# Comparing minibinder variants against a DDE superfamily endonuclease

The target is a DDE superfamily endonuclease from Bacteroidota, possibly a single domain of it. Its binding site combines largely hydrophobic helices and strands with more polar loops.

Target sequence: MYFQDEARFGMMTHTGKHLTACGIKPIVKYQHIFKTTYLYGSYSPINGNSFVWEINGVDTTVFEAYLENFSKYKPQEFKIVIIDNAGFHSTKNINVPENIYLLRIPPYTPELNPCEQVWQYIKNRFKNQRFKSMQELKQWLHQIVKDMGKQTIKSITGNHHYVNAFITTFNS

Starting binder, 72 residues: GLVDRIFARLMRDFVEAPDTPETRRRGREQGEALERVLLVEGDPDSRRLQREIAAEYADTDDPEMRRVLAQA

Folding the sequences together gives this model.
Amino acid sequence: MYFQDEARFGMMTHTGKHLTACGIKPIVKYQHIFKTTYLYGSYSPINGNSFVWEINGVDTTVFEAYLENFSKYKPQEFKIVIIDNAGFHSTKNINVPENIYLLRIPPYTPELNPCEQVWQYIKNRFKNQRFKSMQELKQWLHQIVKDMGKQTIKSITGNHHYVNAFITTFNS
Amino acid sequence: GLVDRIFARLMRDFVEAPDTPETRRRGREQGEALERVLLVEGDPDSRRLQREIAAEYADTDDPEMRRVLAQA
């Protein structure tokens, strides 16, 4: 069983444009453009297994591509994937692989989704960074995701309400 | 509460579950039951929706799920 969510990461970028007035020194004018990318992450609080993509897009087509590749991660596992019921997740025509069931929860209920704790862990470190480009930002995201092993995922999500209910339930 | 017990049951039964026709069927059946409970609790007309859910799951073959739904 996995909890799935998306998180947005962005930076200001500089696009330089040279403006020349007739007969004088060139004037350089900088434009600030905010660029973004996303993490799509599925996390199991119980065993710390995860499947994470970095991609610039949040729509049904991107989500279907994510699910298709997630179905190939541990292909012998039947996956219950818990998502919120908001935006493109509420679309009825989502093409879901046969080894995945999408279980929708009410939108805007972060207490039901331990992915918030994972995003907080990443965002707390992201805010301390200075990036020169989107490529550098993406490389940093790829590295922090790689460094978050099973024990780190379990530690981040282990105090979540559902994990505590799982640990304390089912011997009567 | 109720939602917590349902999710704990799903976590127990579907942690590293093998991909078989039986696990697919059970997972979809239990997942659909849980979705209805969760989405109804967000609706302002909860009495009407509770009666509709209770009627639909009156014949569920999962005794734990039946007992959980009866408490709602």
């Amino acid at each position: 069983m996995y909890f799935q969510d998306e998180a947005r990461f962005g930076m200001m970028t500089h696009t330089g444009k040279h403006l020349t007035a007739c007969g004088i020194k060139p004037i350089v004018k900088y434009q600030h453009i905010f660029k973004t990318t996303y993490l799509y992450g599925s996390y199991s609080p119980i065993n710390g297994n995860s499947f994470v993509w970095e991609i610039n897009g949040v729509d049904t087509t991107v989500f279907e591509a994510y699910l298709e590749n997630f179905s190939k991660y541990k292909p012998q596992e039947f996956k219950i994937v818990i998502i919120d019921n908001a935006g493109f997740h509420s679309t009825k025509n989502i093409n879901v692989p046969e080894n995945i069931y999408l279980l929708r929860i009410p939108p805007y209920t972060p207490e039901l989704n331990p992915c918030e704790q994972v995003w907080q862990y990443i965002k707390n470190r992201f805010k301390n960074q200075r990036f020169k480009s989107m490529q550098e930002l993406k490389q940093w995201l790829h590295q922090i995701v790689k460094d978050m092993g099973k024990q780190t995922i379990k530690s981040i999500t282990g105090n979540h309400h559902y994990v505590n209910a799982f640990i304390t339930t089912f011997n009567s | 509460g109720l939602v917590d017990r349902i999710f704990a049951r799903l976590m127990r039964d579907f942690v590293e579950a093998p991909d078989t026709p039986e696990t697919r069927r059970r997972g979809r059946e239990q997942g659909e039951a849980l979705e209805r409970v969760l989405l109804v609790e967000g609706d302002p007309d909860s009495r009407r929706l509770q009666r509709e859910i209770a009627a639909e799951y009156a014949d569920t073959d999962d005794p734990e799920m039946r007992r959980v739904l009866a408490q709602a």

All structures and binding outcomes here come from computation, not measurement. Each heading lists binder replacements made in the incumbent, the best design so far, which is initially the starting binder.

## A to M at position 8, D to S at position 19

Q: Binder A8 touches target T169 and F170, while D19 lies against target Q76, E77, F78 and N99. Can these replacements be considered beneficial?

A: No, they are predicted to be detrimental. M8 shifts to target A165 and F166. S19 keeps a backbone hydrogen bond to target Q76 but packs only against F78, perhaps loosening the binder's loop.

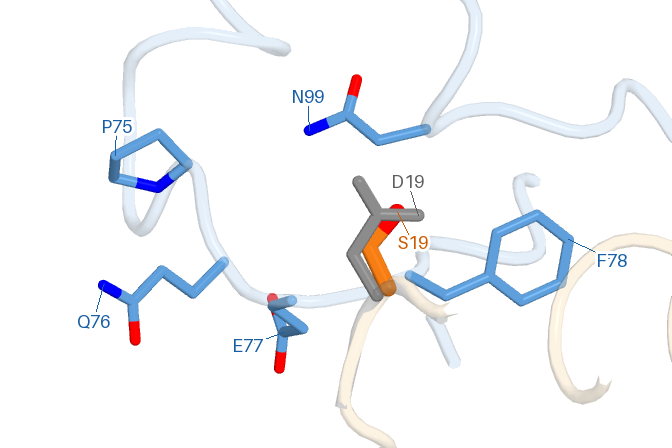
D to S at position 19 near target Q76 and F78, with the old side chain gray, the new orange and target residues blue. Here and below, any dashes link polar atoms that lie close in one sampled model; the description keeps to bonds found in a majority of the models.

## R to Y at position 12, E to L at position 35, L to W at position 39

Q: Binder R12 touches target F166 and F170, E35 hydrogen-bonds to target Y101 and R104, and L39 meets target P106. Better, worse or tie?

A: Far worse, by prediction, with no reliable placement. Leucine cannot make glutamate's side-chain hydrogen bonds, which may contribute.

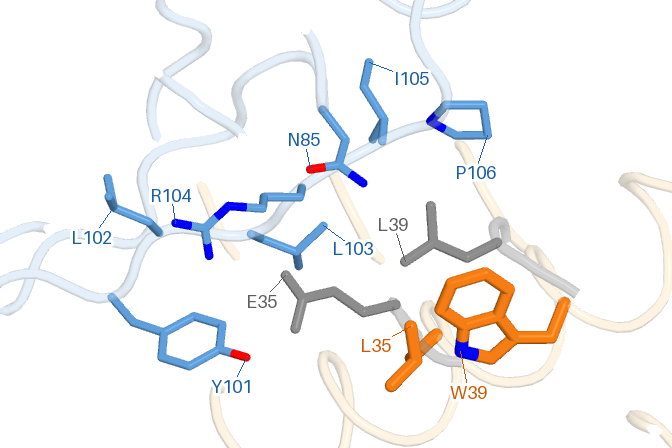
E to L at position 35 and L to W at position 39, overlaid on the incumbent's pose near target Y101 and P106.

## F to W at position 7, L to W at position 10, G to I at position 31

Q: Binder F7 contacts target I82 and Y162, L10 meets target M1, and G31 grazes target Y101 and L103. Would binding be unaffected?

A: No, predicted binding drops sharply, leaving the pose uncertain. All three residues grow, so crowding is plausible.

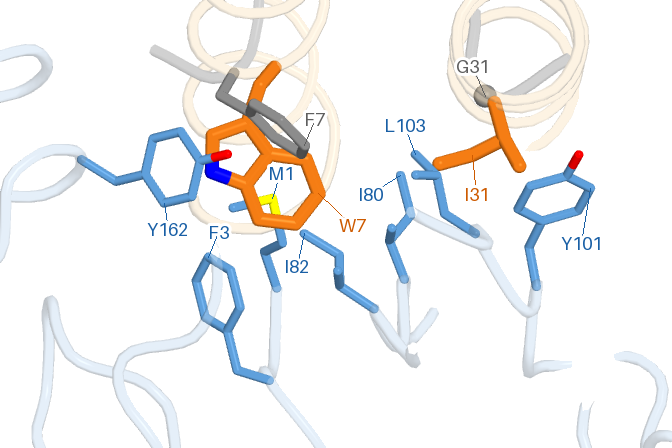
F to W at position 7 and G to I at position 31, overlaid on the incumbent's pose near target I82 and L103.

## E to L at position 16, R to Y at position 24, G to I at position 31

Q: Binder E16 hydrogen-bonds to target N47, R24 forms a salt bridge with target E98, and G31 skims the target's strand. With only these differences, would binding stay the same?

A: No, modelled binding decreases greatly, and no dependable complex emerges. Losing the salt bridge may be partly responsible.

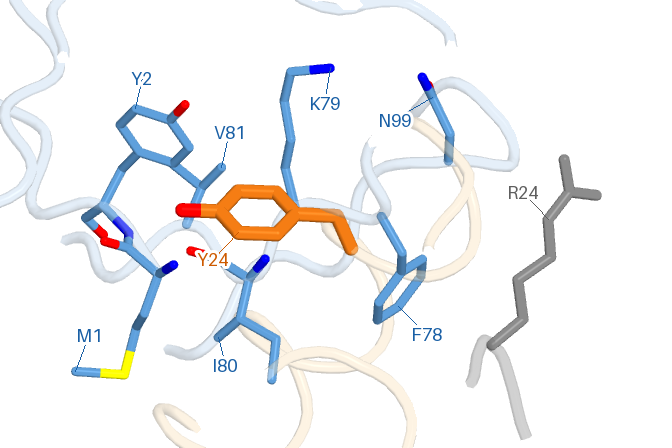
R to Y at position 24, overlaid on the incumbent's pose near target F78 and N99.

## A to T at position 8, F to V at position 14, E to K at position 32

Q: Binder A8 touches target T169 and F170, F14 rests on target F78 and I80, and E32 brushes target Y101. Is this variant beneficial?

A: No, it is predicted to be very detrimental. Its contacts are uncertain, but valine probably cannot fill the space left by the aromatic ring.

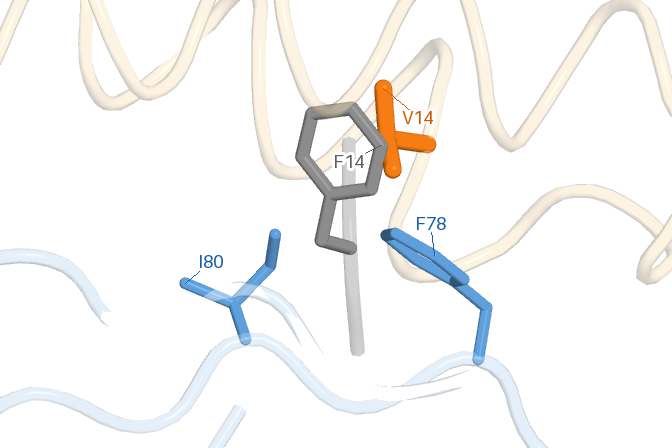
F to V at position 14 near target F78 and I80.

## R to E at position 9, D to Y at position 19

Q: Binder R9 scarcely reaches target F170, while D19 nestles against the target's Q76 loop. Better, worse or tie?

A: Far worse, in a prediction that settles on no pose. Tyrosine may be too bulky for the aspartate's niche.

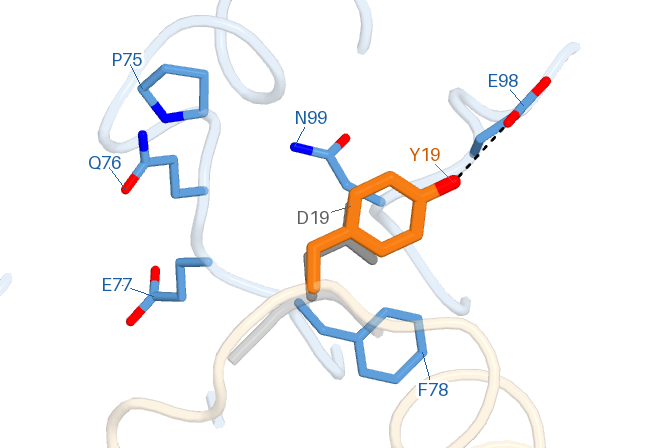
D to Y at position 19 near target Q76, F78 and N99.

## R to Y at position 9, R to K at position 24, L to R at position 38

Q: Binder R9 grazes target F170, R24 pairs with target E98, and L38 covers target I105 and P106. Is it true that binding would be unaffected?

A: No, computed binding falls steeply, without a trustworthy pose. Lysine keeps the charge but has less reach than arginine, and R38 brings charge to a nonpolar patch; either could matter.

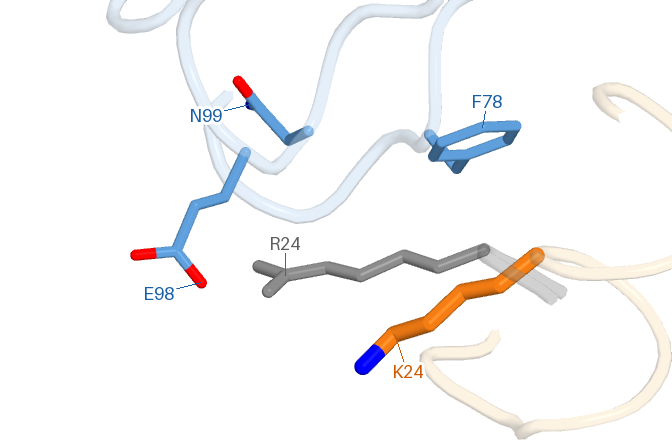
R to K at position 24, overlaid on the incumbent's pose near target F78 and E98.

## F to I at position 7, M to W at position 11

Q: In the binder's first helix, F7 contacts target I82 and Y162, and M11 contacts target M1, I46, Y162 and F166. With nothing else changed, would binding hold steady?

A: No, it is predicted to decrease. W11 adds target F3, P45 and V163 but leaves Y162, and I7 loses target I82. Binder R24 also loses its hydrogen bond to the target E98 backbone, suggesting that the repacking disturbs the second helix.

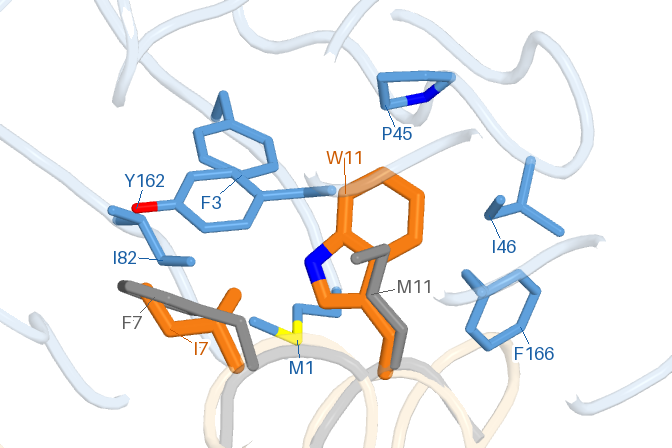
M to W at position 11 and F to I at position 7 near target I46, I82 and Y162.

## T to W at position 23, E to I at position 35

Q: In the binder's second helix, T23 touches target F78, and E35 hydrogen-bonds to target Y101 and the R104 backbone. Do these replacements help?

A: No, they are predicted to do great harm, and the placement is unresolved. Added bulk and lost hydrogen bonds are both possible causes.

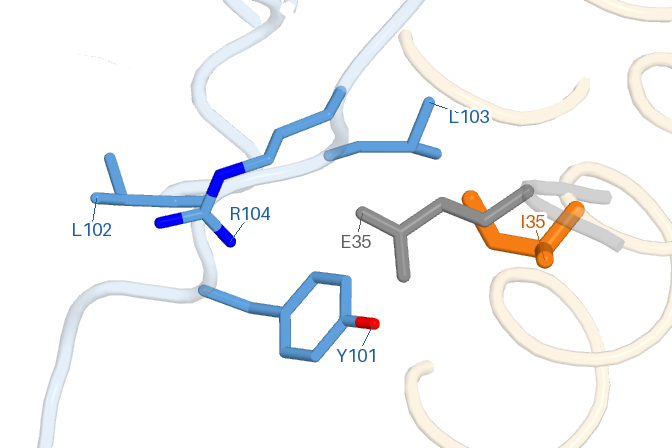
E to I at position 35, overlaid on the incumbent's pose near target Y101 and R104.

## D to E at position 19, L to Y at position 39

Q: Binder D19 fits against the target's Q76 loop, and L39 touches target P106. Better, worse or tie?

A: Far worse as modelled, with no convincing pose. Keeping the charge may not suffice at position 19, though the tyrosine could equally be responsible.

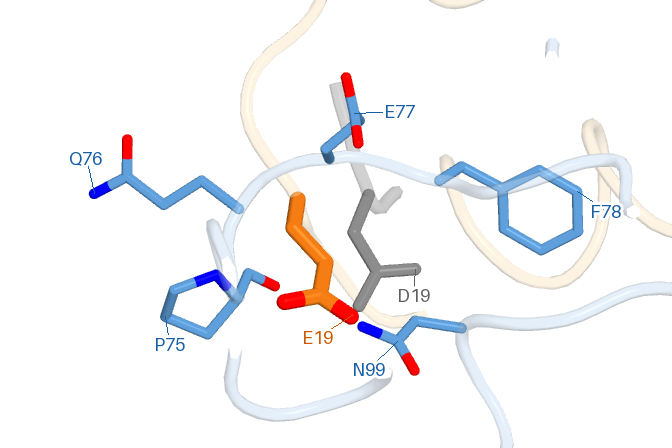
D to E at position 19 near target Q76, E77 and F78.

## D to N at position 4, P to N at position 18, L to V at position 34

Q: Binder D4 hydrogen-bonds to target H161, P18 skims target Q76 and F78, and L34 rests on target L103. Would binding be unaffected?

A: No, expected binding drops heavily, and new contacts cannot be assigned. Removing proline may slacken the binder's loop, while valine may fall short of target L103.

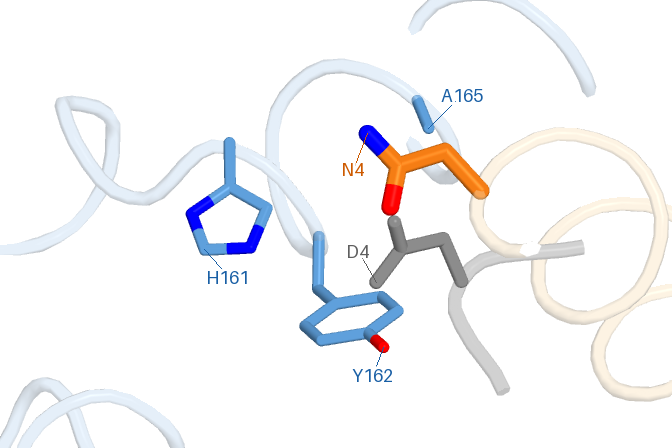
D to N at position 4 near target H161, Y162 and A165.

## D to E at position 4, V to A at position 15, E to N at position 16

Q: Binder D4 and E16 hydrogen-bond to target H161 and N47 respectively, and V15 touches target I46. With only these differences, would binding remain the same?

A: Yes, predicted binding is about the same, so the incumbent stays. E4 moves to target A165 and N16 loses the hydrogen bond, but A15 keeps target I46 and bonds to N47 through its backbone, possibly compensating.

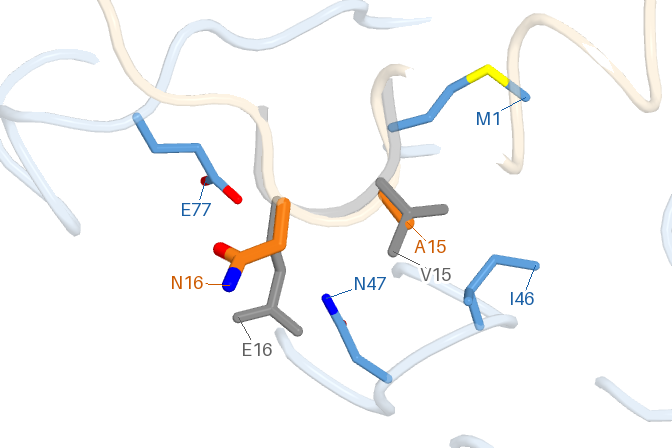
V to A at position 15 and E to N at position 16 near target I46 and N47.

## L to Y at position 10, R to M at position 24

Q: Binder L10 touches target M1, while R24 lies on target F78 and bonds to E98. Can this pair be regarded as beneficial?

A: No, it is predicted to be strongly detrimental, with no clear pose. Methionine cannot reproduce arginine's salt bridge or hydrogen bond, a likely contributor.

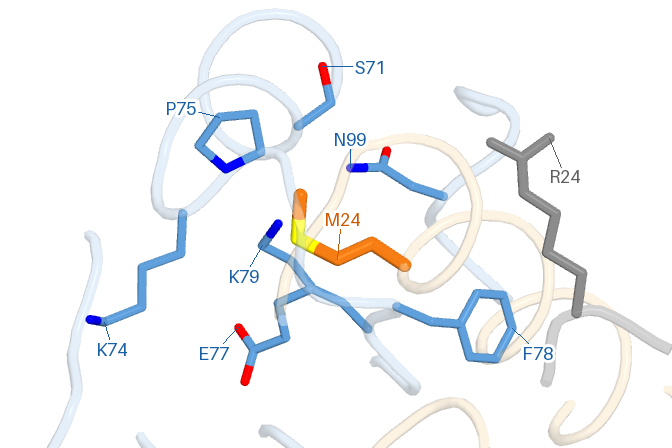
R to M at position 24, overlaid on the incumbent's pose near target F78 and N99.

## E to I at position 16, D to R at position 19, E to I at position 35

Q: Binder E16, D19 and E35 engage target N47, the Q76 loop and Y101 respectively. Better, worse or tie?

A: Far worse, by computation. The binder has no secure placement, perhaps because acidic side chains vanish from several parts of the interface at once.

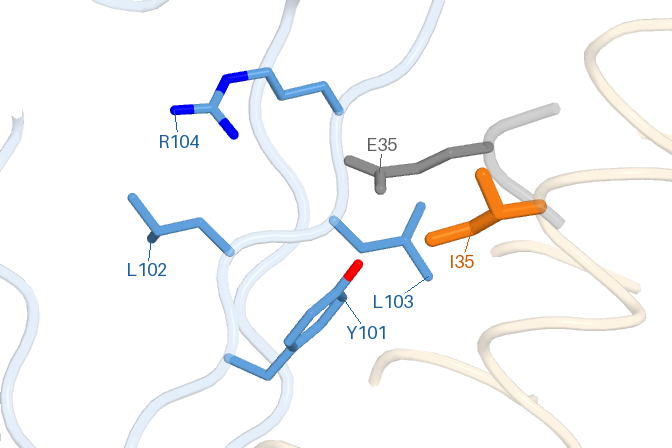
E to I at position 35, overlaid on the incumbent's pose near target Y101 and L103.

## V to S at position 3, D to E at position 4, E to D at position 16

Q: Binder V3 grazes target Y162, while D4 and E16 hydrogen-bond to target H161 and N47 respectively. Is it true that binding would be unaffected?

A: No, predicted binding rises, and this variant becomes the incumbent. S3 still only grazes the target, and both hydrogen bonds persist. E4 packs against target A165, and D16 gains a salt bridge to target K74, despite the like charge of target E77 nearby. That bridge may explain the gain, although no variant isolates it.

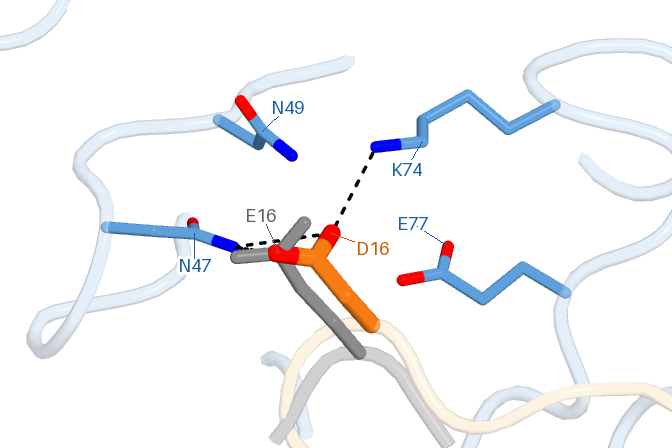
E to D at position 16 near target N47, K74 and E77.

## S to V at position 3, D to N at position 13

Q: Binder S3 hardly reaches target Y162, and D13 has no lasting target contact. With only these differences, would binding stay the same?

A: No, it is predicted to increase, making this the incumbent, with E4 and D16 carried forward. The restored V3 now packs against target Y162, and binder M11 gains target P45, though binder A8 and T23 lose contacts. Better nonpolar packing may help; the contacts reveal no role for N13.

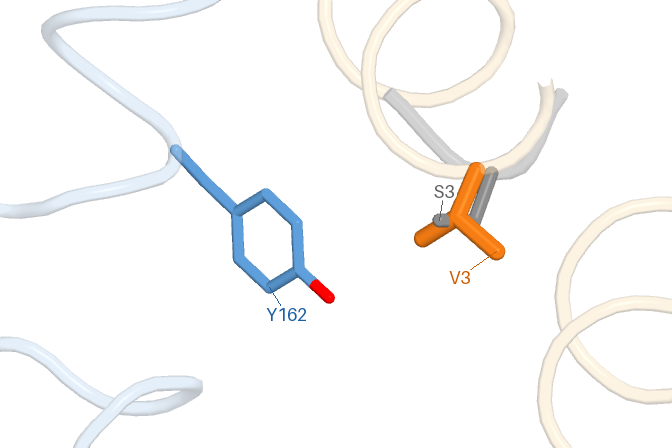
S to V at position 3 near target Y162.

## D to G at position 19, E to D at position 35

Q: Binder D19 sits against the target's Q76 loop, and E35 bonds to target Y101 and R104. Is shortening both beneficial?

A: No, it is predicted to be highly detrimental, leaving the pose in doubt. Glycine may make the loop too flexible, and aspartate may not reach the target's strand.

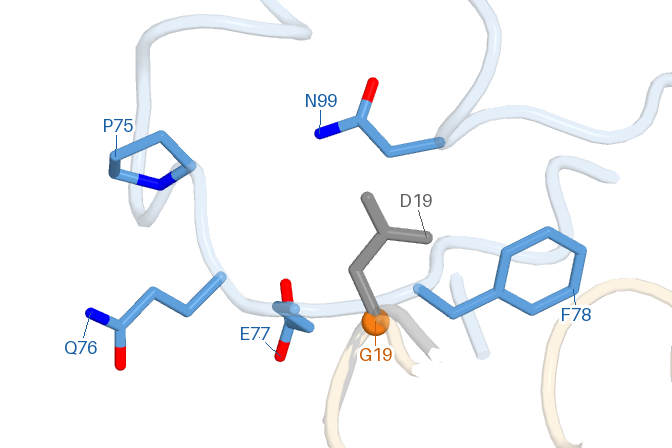
D to G at position 19 near target Q76, F78 and N99.

## F to L at position 7, R to L at position 28

Q: Binder F7 contacts target M1, F3, I82 and Y162, while R28 touches target Y101 and hydrogen-bonds to the E98 backbone. Better, worse or tie?

A: Far worse, as predicted. L7 only brushes target M1 and I82, and L28 keeps target Y101 but loses the hydrogen bond. Both helices probably lose some grip.

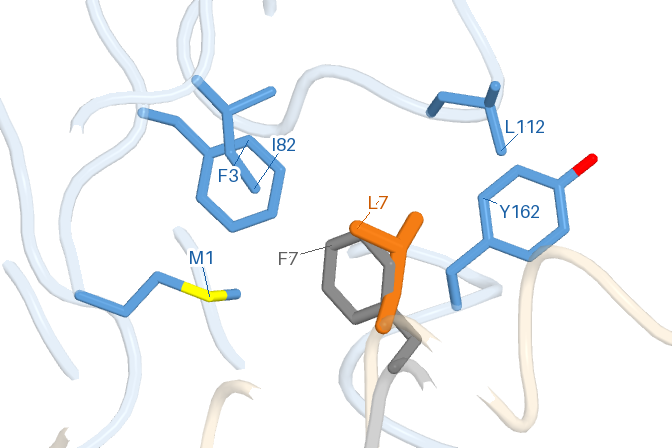
F to L at position 7 near target M1, F3, I82 and Y162.

## What this target wants from a binder

Best design overall: GLVERIFARLMRNFVDAPDTPETRRRGREQGEALERVLLVEGDPDSRRLQREIAAEYADTDDPEMRRVLAQA

This design carries D to E at position 4, D to N at position 13 and E to D at position 16. It is predicted to bind far better than the start, with a confidently modelled interface.

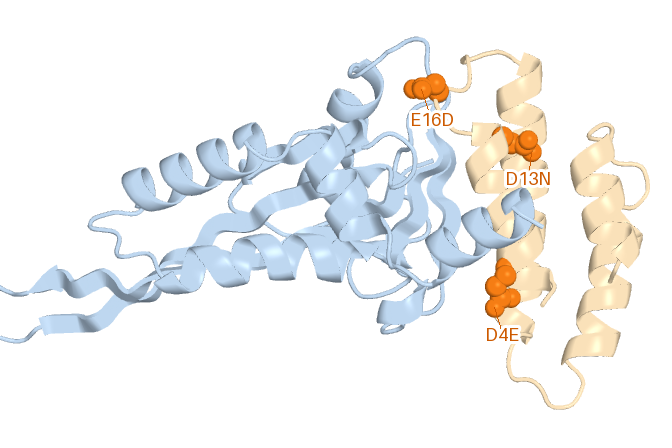
The whole final complex, with the target pale blue, the binder pale orange and side chains that differ from the start as orange spheres.

The predictions favor a hydrophobic face on the binder's first helix. Phenylalanines at 7 and 14, flexible methionine at 11, and aliphatic V3 and L10 cover the target surface around M1, I46, I80, I82 and Y162.

In the binder's loop they favor short acidic side chains: D16 by target N47 and K74, and D19 against the target's Q76 loop. On the second helix they favor long polar ones, with R24 and R28 reaching target E98, and E35 reaching target Y101 and R104. Nonpolar binder L34 and L38 cover target L103 and I105.

The predictions disfavor variants that resize the phenylalanines, replace D19, or shorten or neutralize the second helix's hydrogen-bonding side chains. Because every variant combines replacements, these preferences for individual positions remain inferences.